# Sequence changes in a minibinder against a DUF1801 domain-containing protein

The target is a DUF1801 domain-containing protein from an unclassified *Psychrosphaera*.

Target sequence: MQYDVNTPEHYVAALEDDWRKEKLLLLQQKILEMAPETELSINYKMLCFKINDIVMCHLNAQKNTVSLYVGNISKVDPTGQLLKGYNLGKGCIRLSKTKSITNENFTSFLTKMVTMGRSGIDLSC

Starting minibinder sequence: MSRRDELTRRQLAFAQSIIADAREDAMETAKQRGEEGTEGEIEEAEEEAQELAEIVLEELRRL

This is the structural model for those sequences.
């Protein structure tokens, strides 16, 4: 269920204290550590990550998943090897409670996503 | 294309991608939950997908 929030601080405050909050905050931390210049805001009632005013991705805690909306995942992971075993939409990664975000391949995916976003590469399609 | 036009195009493309994935997620959840027999979970997934789509569509109208 979407929270009626307008700032990242309000978004985090609205989250229930469960696995979704934990996973969302760890993802946020990993992205911000990879790119400290990232501006965090709210778009579509989701967390929105921008670098140089360019939207890179959106992140949302949903009823059964923590979903990372990347856009064109295939530009980041053209072989599919980094996200093998993950539940993918056409432009998002749907993370269940038990799905790791700290393993080497997922971390490599995030690193490439951030590198491409920092370079201004269009991930939206 | 100007920088403003390019950023607006990217916003539209992101919005369309989010709507498409939210709708697909609801359909996949409905299939899985139907096999497991929980009507309440199916309704929750459909409601979530509809809420996300409405939020994104409302914001698109302001572009």
């Amino acid at each position: 269920m979407q929270y009626d929030v307008n700032t990242p601080e309000h978004y985090v405050a609205a989250l229930e204290d469960d696995w979704r909050k934990e996973k969302l905050l760890l993802l946020q931390q990993k992205i911000l550590e990879m790119a400290p210049e990232t501006e965090l805001s709210i778009n579509y009632k989701m967390l929105c990550f921008k670098i140089n005013d360019i939207v890179m991705c959106h992140l949302n805690a949903q009823k059964n998943t923590v979903s990372l909306y990347v856009g064109n995942i295939s530009k980041v992971d053209p072989t599919g090897q980094l996200l093998k075993g993950y539940n993918l939409g056409k432009g998002c990664i749907r993370l269940s409670k038990t799905k790791s975000i700290t393993n080497e391949n997922f971390t490599s995916f995030l690193t490439k996503m951030v590198t491409m976003g920092r370079s201004g590469i269009d991930l939206s399609c | 294309m100007s920088r403003r036009d390019e950023l607006t195009r990217r916003q539209l493309a992101f919005a369309q991608s989010i709507i498409a994935d939210a709708r697909e997620d609801a359909m996949e959840t409905a299939k899985q939950r139907g096999e497991e027999g929980t009507e309440g979970e199916i309704e929750e997934a459909e409601e979530e997908a509809q809420e996300l789509a409405e939020i994104v569509l409302e914001e698109l109208r302001r572009l």

Every structure and every statement about binding below is inferred from computed models; nothing has been measured.

## 1. S17H, R33H and V56N

Together, S17H, R33H and V56N are predicted to weaken affinity greatly relative to the template, meaning the best design so far and here the starting one. On the binder's first helix, Ser17 only grazes the target's Gly71 and Gly91, and Arg33 grazes Asn64. On the second helix, Val56 packs against the target's Tyr44. The changed design has no dependable modelled placement, so its new contacts cannot be read. Polar asparagine probably suits the face of Tyr44 less well than valine, but the three changes are not separated. The template stays as it is.

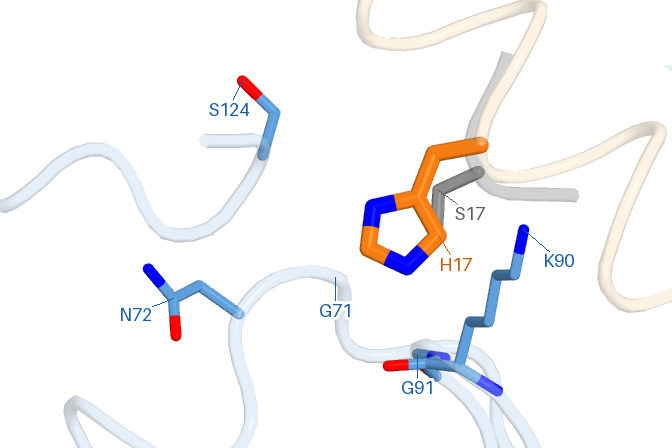
Close-up of S17H, with the old side chain in gray, the new one in orange and the target's Gly71, Asn72, Lys90, Gly91 and Ser124 in blue. Only one of the repeated predictions is pictured each time, with dashes for its possible hydrogen bonds; some don't hold up in repeat predictions, and the text doesn't count them.

## 2. L7R, R10F and L52A

Against the target, the design with L7R, R10F and L52A is predicted to perform worse than the template. In the template, Leu7 and Arg10 on the first helix both pack on the target's Ile54. Arg10 also lies against Asp122, and its side chain hydrogen-bonds to the backbone of Gly120. Leu52, on the second helix, covers the target's Gln2 and Met46. No reliable placement emerges for the new side chains. A likely factor is that two greasy contacts are cut back at once, one by charge and one by size. None of the three changes is kept.

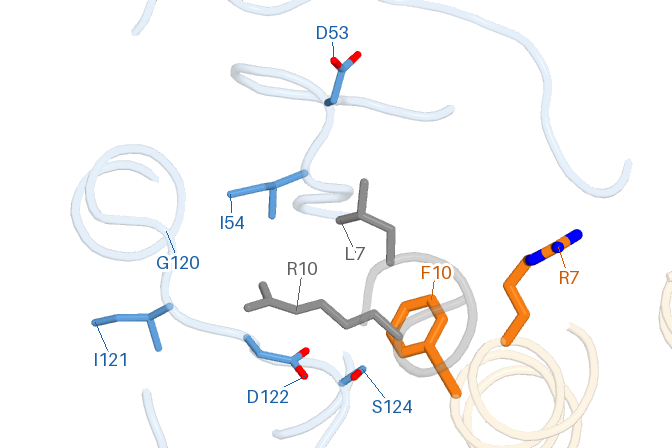
Close-up of R10F and L7R, with the target's Asp53, Ile54, Gly120, Ile121, Asp122 and Ser124.

## 3. R10K, F14H and I18V

With the template as the baseline, R10K, F14H and I18V are together predicted to lower affinity by a large margin. All three sit on the first helix. Arg10 holds the Ile54, Gly120 and Asp122 region of the target, Phe14 packs on Val55, His58 and Ser124, and Ile18 fills a space lined by Tyr44, Met46, His58 and Tyr69. The model does not settle on a position for the changed binder. Histidine is more polar than phenylalanine and valine is smaller than isoleucine, so hydrophobic contact may be lost, though no single change can be blamed. The template is unchanged.

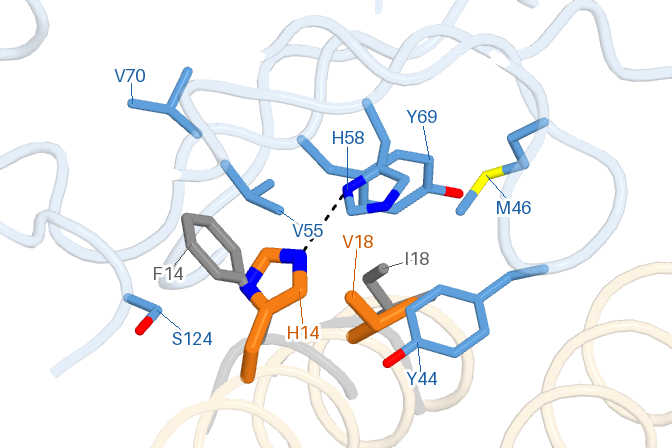
Close-up of F14H and I18V, with the target's Tyr44, Met46, Val55, His58, Tyr69, Val70 and Ser124.

## 4. R10L

R10L, made alone, is predicted to weaken affinity for the target. This isolates position 10 on the first helix, where the template's arginine packs on the target's Ile54 and Asp122 and its side chain hydrogen-bonds to the backbone of Gly120. Where leucine ends up is uncertain in the model. Leucine could still meet Ile54, but its side chain cannot form a hydrogen bond, which probably matters beside acidic Asp122. Arginine remains in the template.

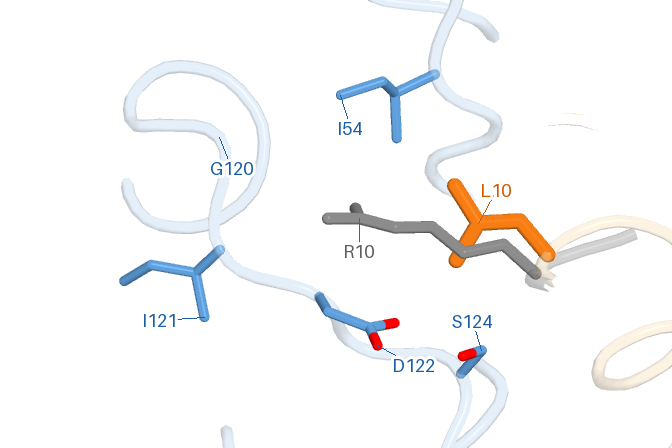
Close-up of R10L, with the target's Ile54, Gly120, Ile121, Asp122 and Ser124.

## 5. F14H, D21A and E48D

Against the target, the design with F14H, D21A and E48D is predicted to perform about on par with the template. This time the model is readable. His14 still packs on the target's Val55 and Ser124 but leaves His58. Ala21 gives up the hydrogen bonds that Asp21 makes to the backbone of Lys90, Gly91 and Cys92, and rests on Tyr69 and Lys90 instead. On the second helix, Asp48 only grazes Met1, whereas Glu48 reaches Gln62 and Lys63. Elsewhere, the binder's Ala20 and Glu24 gain contacts with Lys90, while Gln11 and Ala13 lose theirs with Tyr44 and Ser124. The gains may roughly offset the losses. The template is retained.

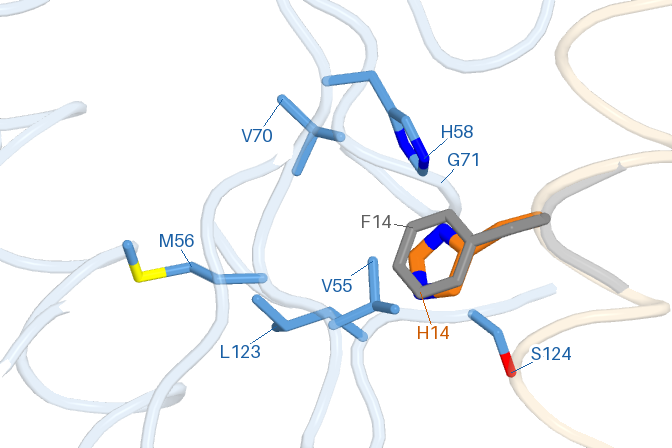
Close-up of F14H, with the target's Val55, Met56, His58, Val70, Gly71, Leu123 and Ser124.

## 6. R10N

With the template as the baseline, R10N is predicted to raise affinity for the target. Arg10 packs on the target's Ile54 and Asp122 and reaches the backbone of Gly120. Asn10 instead hydrogen-bonds to Asp122 and to the backbone of Val55, and packs on both residues. Nearby, Arg3 now packs on Ile54 and Phe14 on Cys57 and Val70, although Arg9 loses its salt bridge with Asp122. The likely advantage is a short side chain that is still polar, which leucine at this position is not. R10N is carried forward in the template.

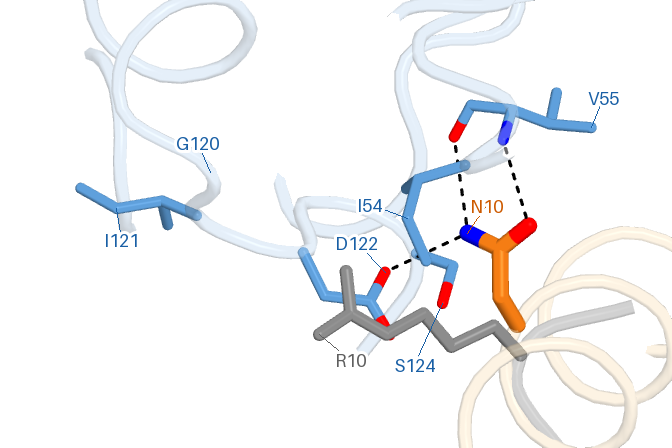
Close-up of R10N, with the target's Ile54, Val55, Gly120, Ile121, Asp122 and Ser124.

## 7. I18P

I18P, a lone change in the middle of the first helix, is predicted to weaken affinity for the target severely. Ile18 packs on the target's Tyr44, Met46, His58 and Tyr69, a largely aromatic and hydrophobic pocket. With proline there, the model offers no trustworthy placement. Proline disrupts helices and is also smaller than isoleucine, so both the helix and the filling of the pocket probably suffer. Isoleucine stays in the template.

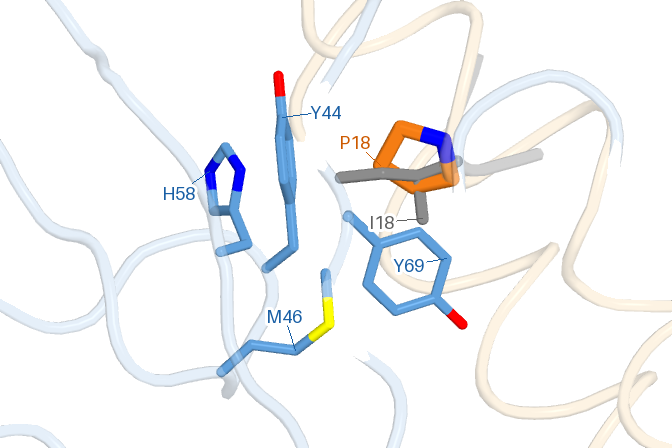
Close-up of I18P, with the target's Tyr44, Met46, His58 and Tyr69.

## 8. S17V and G37M

Against the target, the design with S17V and G37M is predicted to perform better than the template. On the first helix, Ser17 merely brushes the target's Gly71 and Gly91, while Val17 packs on Lys90. Position 37, in the loop between the helices, has no lasting target contact before or after. Around Arg94, the binder's Glu24 loses a salt bridge as Glu28 gains packing, and Asp25 turns to hydrogen-bond with Gln62. Valine's hydrophobic surface probably helps by covering part of the lysine side chain, but G37M is not tested apart from it. Both changes enter the template.

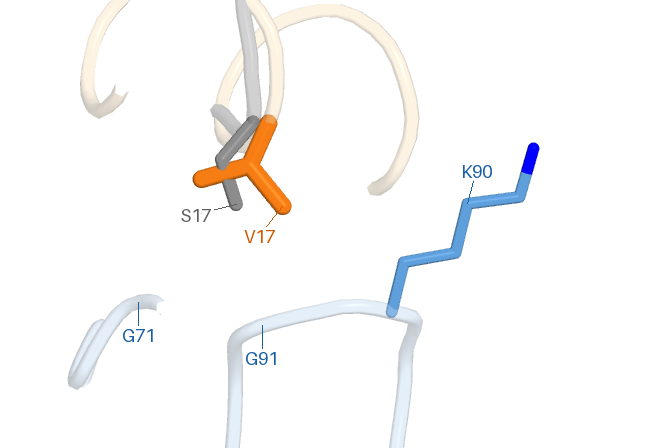
Close-up of S17V, with the target's Gly71, Lys90 and Gly91.

## 9. V56F

With the template as the baseline, V56F is predicted to lower affinity by a large margin. Val56, on the second helix, packs on the target's Tyr44. Phenylalanine might be expected to suit a tyrosine, yet the model finds no convincing placement for the binder that carries it. The simplest inference is size: the space beside Tyr44 seems to fit valine but not a bulky ring. Valine is kept in the template.

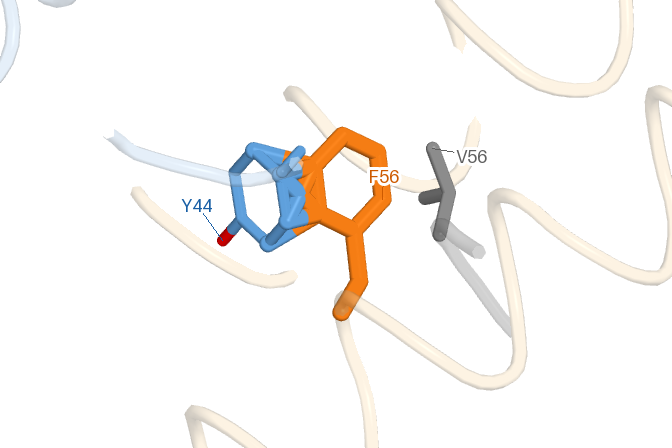
Close-up of V56F, with the target's Tyr44.

## 10. A13G, F14M and E28M

A13G, F14M and E28M, all on the first helix, are together predicted to improve affinity for the target. Met14 keeps the template's packing on the target's Val55, Val70, Gly71 and Ser124 and adds Leu123, while giving up Met56, Cys57 and His58. Gly13 barely reaches Ser124, where Ala13 packs on it and on Cys125. Met28 no longer touches Arg94, but Glu24 recovers its salt bridge there and Asp25 packs on it again. Methionine is hydrophobic and flexible, which probably suits this patch, though the gain belongs to the three changes jointly. All three pass into the template.

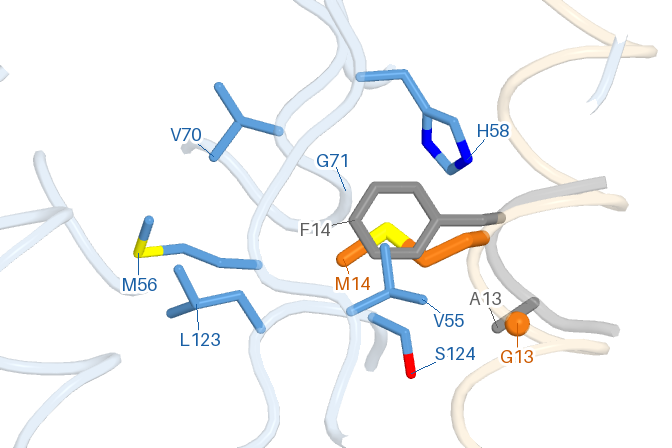
Close-up of F14M and A13G, with the target's Val55, Met56, His58, Val70, Gly71, Leu123 and Ser124.

## 11. E41N, E51D and E59K

Against the target, the design with E41N, E51D and E59K is predicted to perform better than the template. All three positions lie on the second helix. Lys59 keeps the packing of Glu59 on the target's Tyr44 and adds a hydrogen bond to Asn43. Asn41 packs on Lys63, where Glu41 only skims Asn64, and Ala45 also comes to rest on Lys63. Position 51 goes from a faint contact with Gln2 to none. The added polar contact at Asn43 may contribute, but the changes are not separated. The template now includes all three.

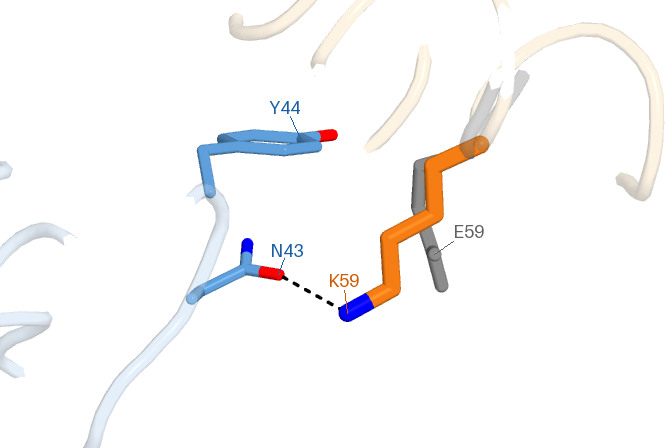
Close-up of E59K, with the target's Asn43 and Tyr44.

## 12. E44H, E48G and L52P

With the template as the baseline, E44H, E48G and L52P are together predicted to lower affinity for the target. On the second helix, Glu44 forms a salt bridge with the target's Lys63, Glu48 packs on Gln62 and Lys63 and hydrogen-bonds to the backbone of Lys63, and Leu52 packs on Met46. His44 and Gly48 hold nothing steadily, and Pro52 only grazes Asn60, Gln62 and Tyr69. Removing two acids from around a lysine is a probable cause, with proline in a helix another suspect. The template stands.

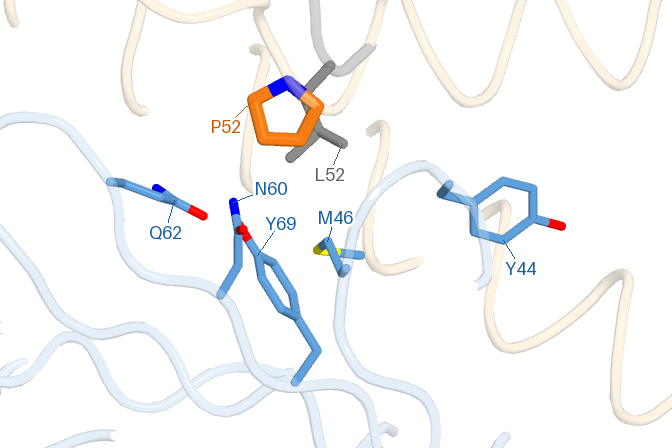
Close-up of L52P, with the target's Tyr44, Met46, Asn60, Gln62 and Tyr69.

## 13. D21A

D21A, now made alone on the first helix, is predicted to leave affinity for the target about as it is. Asp21 packs on the target's Gly89, Lys90 and Cys92, and its side chain hydrogen-bonds to the backbone of Lys90, Gly91 and Cys92. Ala21 makes none of those bonds and packs on Tyr69 and Cys92. Meanwhile Met14 gains Met56 and His58, and Ala15 gains Tyr44. This added hydrophobic contact may make up for the lost polar bonds. Aspartate stays in the template.

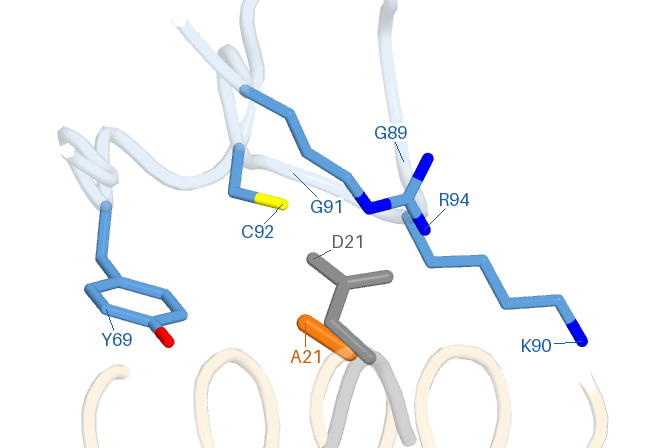
Close-up of D21A, with the target's Tyr69, Gly89, Lys90, Gly91, Cys92 and Arg94.

## 14. E36G

Against the target, the E36G design is predicted to perform better than the template. Glu36 sits in the loop between the helices and only brushes the target's Lys97; Gly36 touches nothing. The one clear gain is nearby, where the backbone of the binder's Gly40 hydrogen-bonds to Asn64. That bond may account for part of the improvement, but the contacts explain it only thinly. The template takes up E36G.

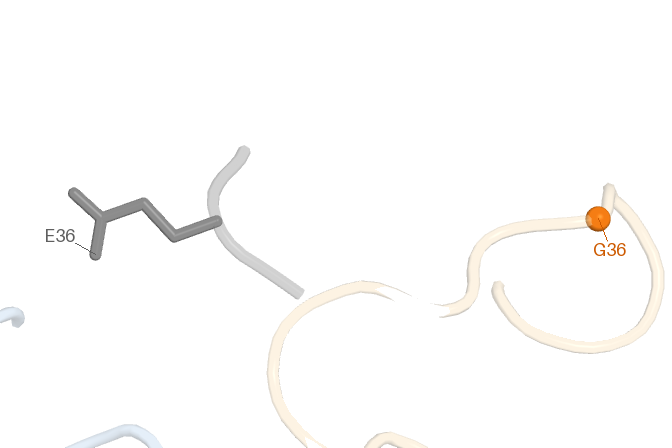
Close-up of E36G, with the old binder laid onto the new pose and no target residue close enough to be drawn.

## 15. T29L and L60K

With the template as the baseline, T29L and L60K are together predicted to raise affinity for the target. Position 29 is on the first helix and position 60 on the second, and neither touches the target before or after. The only new contact is Met14 packing on the target's Met56. The interface does not explain the result, and the two changes cannot be told apart. Both join the template.

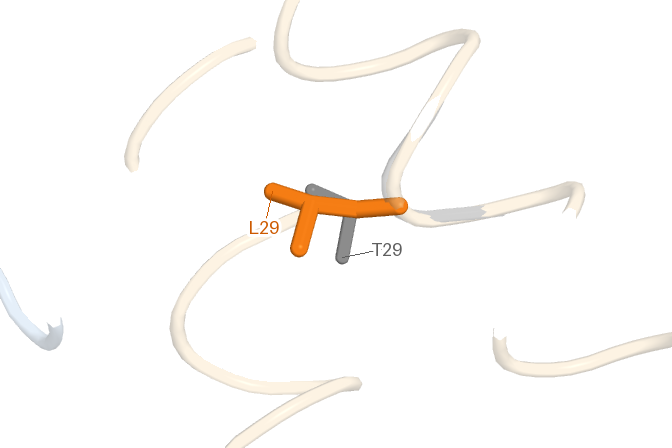
Close-up of T29L, with no target residue close enough to be drawn.

## 16. Q11E, D25W and E48K

Q11E, D25W and E48K are together predicted to weaken affinity for the target greatly, and the binder shifts on the surface. On the first helix, Asp25 loses its salt bridge with the target's Arg94 when it becomes tryptophan, which only grazes that residue. Position 11 makes faint contacts either way. On the second helix, Lys48 hydrogen-bonds to Gln62 and Ser67 but lets go of Lys63 and comes near Arg94. Replacing two acids near basic target residues, once with another positive charge, is the likely problem. The template does not change.

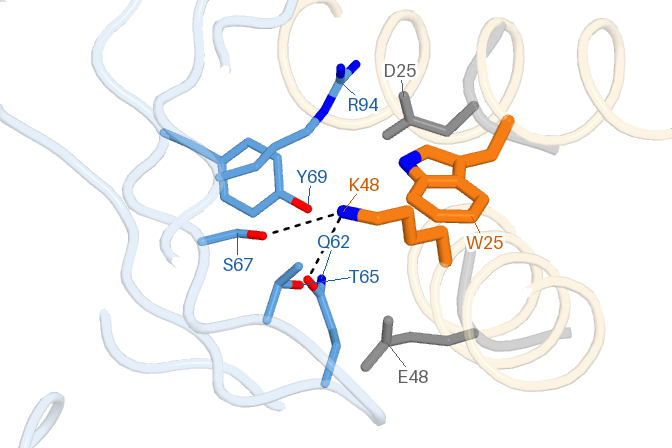
Close-up of E48K and D25W, with the old binder laid onto the new pose and the target's Gln62, Thr65, Ser67, Tyr69 and Arg94.

## 17. A20Q and E48M

Against the target, the design with A20Q and E48M is predicted to perform far worse than the template. On the first helix, position 20 scarcely meets the target's Lys90 with either side chain. On the second, Met48 only skims Met46, Gln62 and Tyr69, losing Glu48's packing and hydrogen bond at Lys63. Glu44 loses its salt bridge with Lys63 too, and Leu52 moves from Met46 to Tyr44. An uncharged side chain cannot pair with the lysine, a plausible cause, though A20Q is not ruled out. The template remains in place.

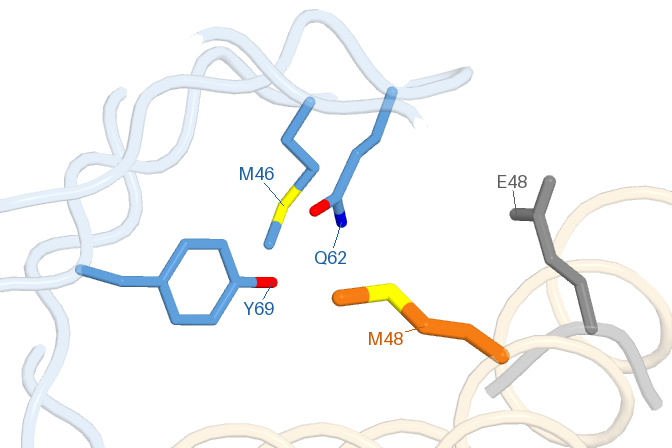
Close-up of E48M, with the old binder laid onto the new pose and the target's Met46, Gln62 and Tyr69.

## Final design

The best design overall is the template as it stands after T29L and L60K. It is predicted to bind far better than the starting design, and its modelled interface is a confident one.

Final minibinder sequence: MSRRDELTRNQLGMAQVIIADAREDAMMLAKQRGEGMTEGNIEEAEEEAQDLAEIVLEKKRRL

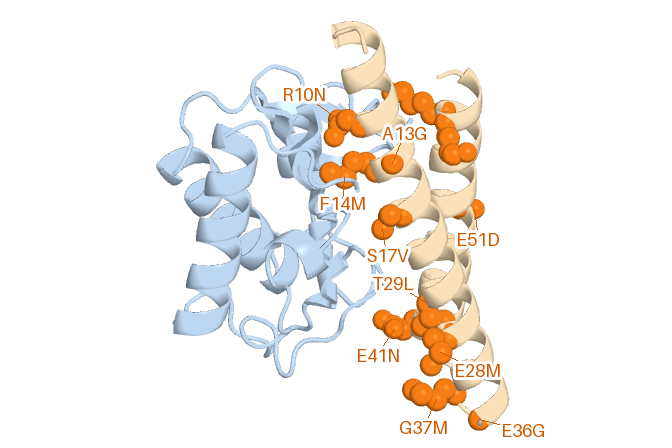
The whole final complex, with the target in pale blue, the binder in pale orange and the side chains that differ from the start as orange spheres.

## What this target wants from a binder

The predictions favor a first helix with a hydrophobic core and polar ends. Ile18 fills the pocket of Tyr44, Met46, His58 and Tyr69; proline there is strongly disfavored, and valine appears only in a poor combination. Position 14 accepts phenylalanine or methionine, while histidine gives mixed results in company with other changes. Position 10 favors asparagine, close to Asp122, over arginine or leucine. Valine at 17 looks useful beside Lys90, though it arrives with G37M.

Acids suit the basic residues: Glu24 and Asp25 face Arg94, and Glu44 and Glu48 face Lys63. Designs that replace Glu48 with glycine, lysine or methionine all fare worse, always alongside other changes; aspartate appears in one that holds level. Asp21 seems dispensable despite its hydrogen bonds, since alanine is predicted to do about as well.

On the second helix, Val56 should stay small and hydrophobic against Tyr44, as phenylalanine is strongly disfavored. Leucine at 52 looks preferable to alanine or proline, though neither is tested alone. Lysine at 59 may help by reaching Asn43. In the loop, glycine at 36 is favored over glutamate. The gain from T29L and L60K is a reminder that some predicted improvements have no visible cause at the interface.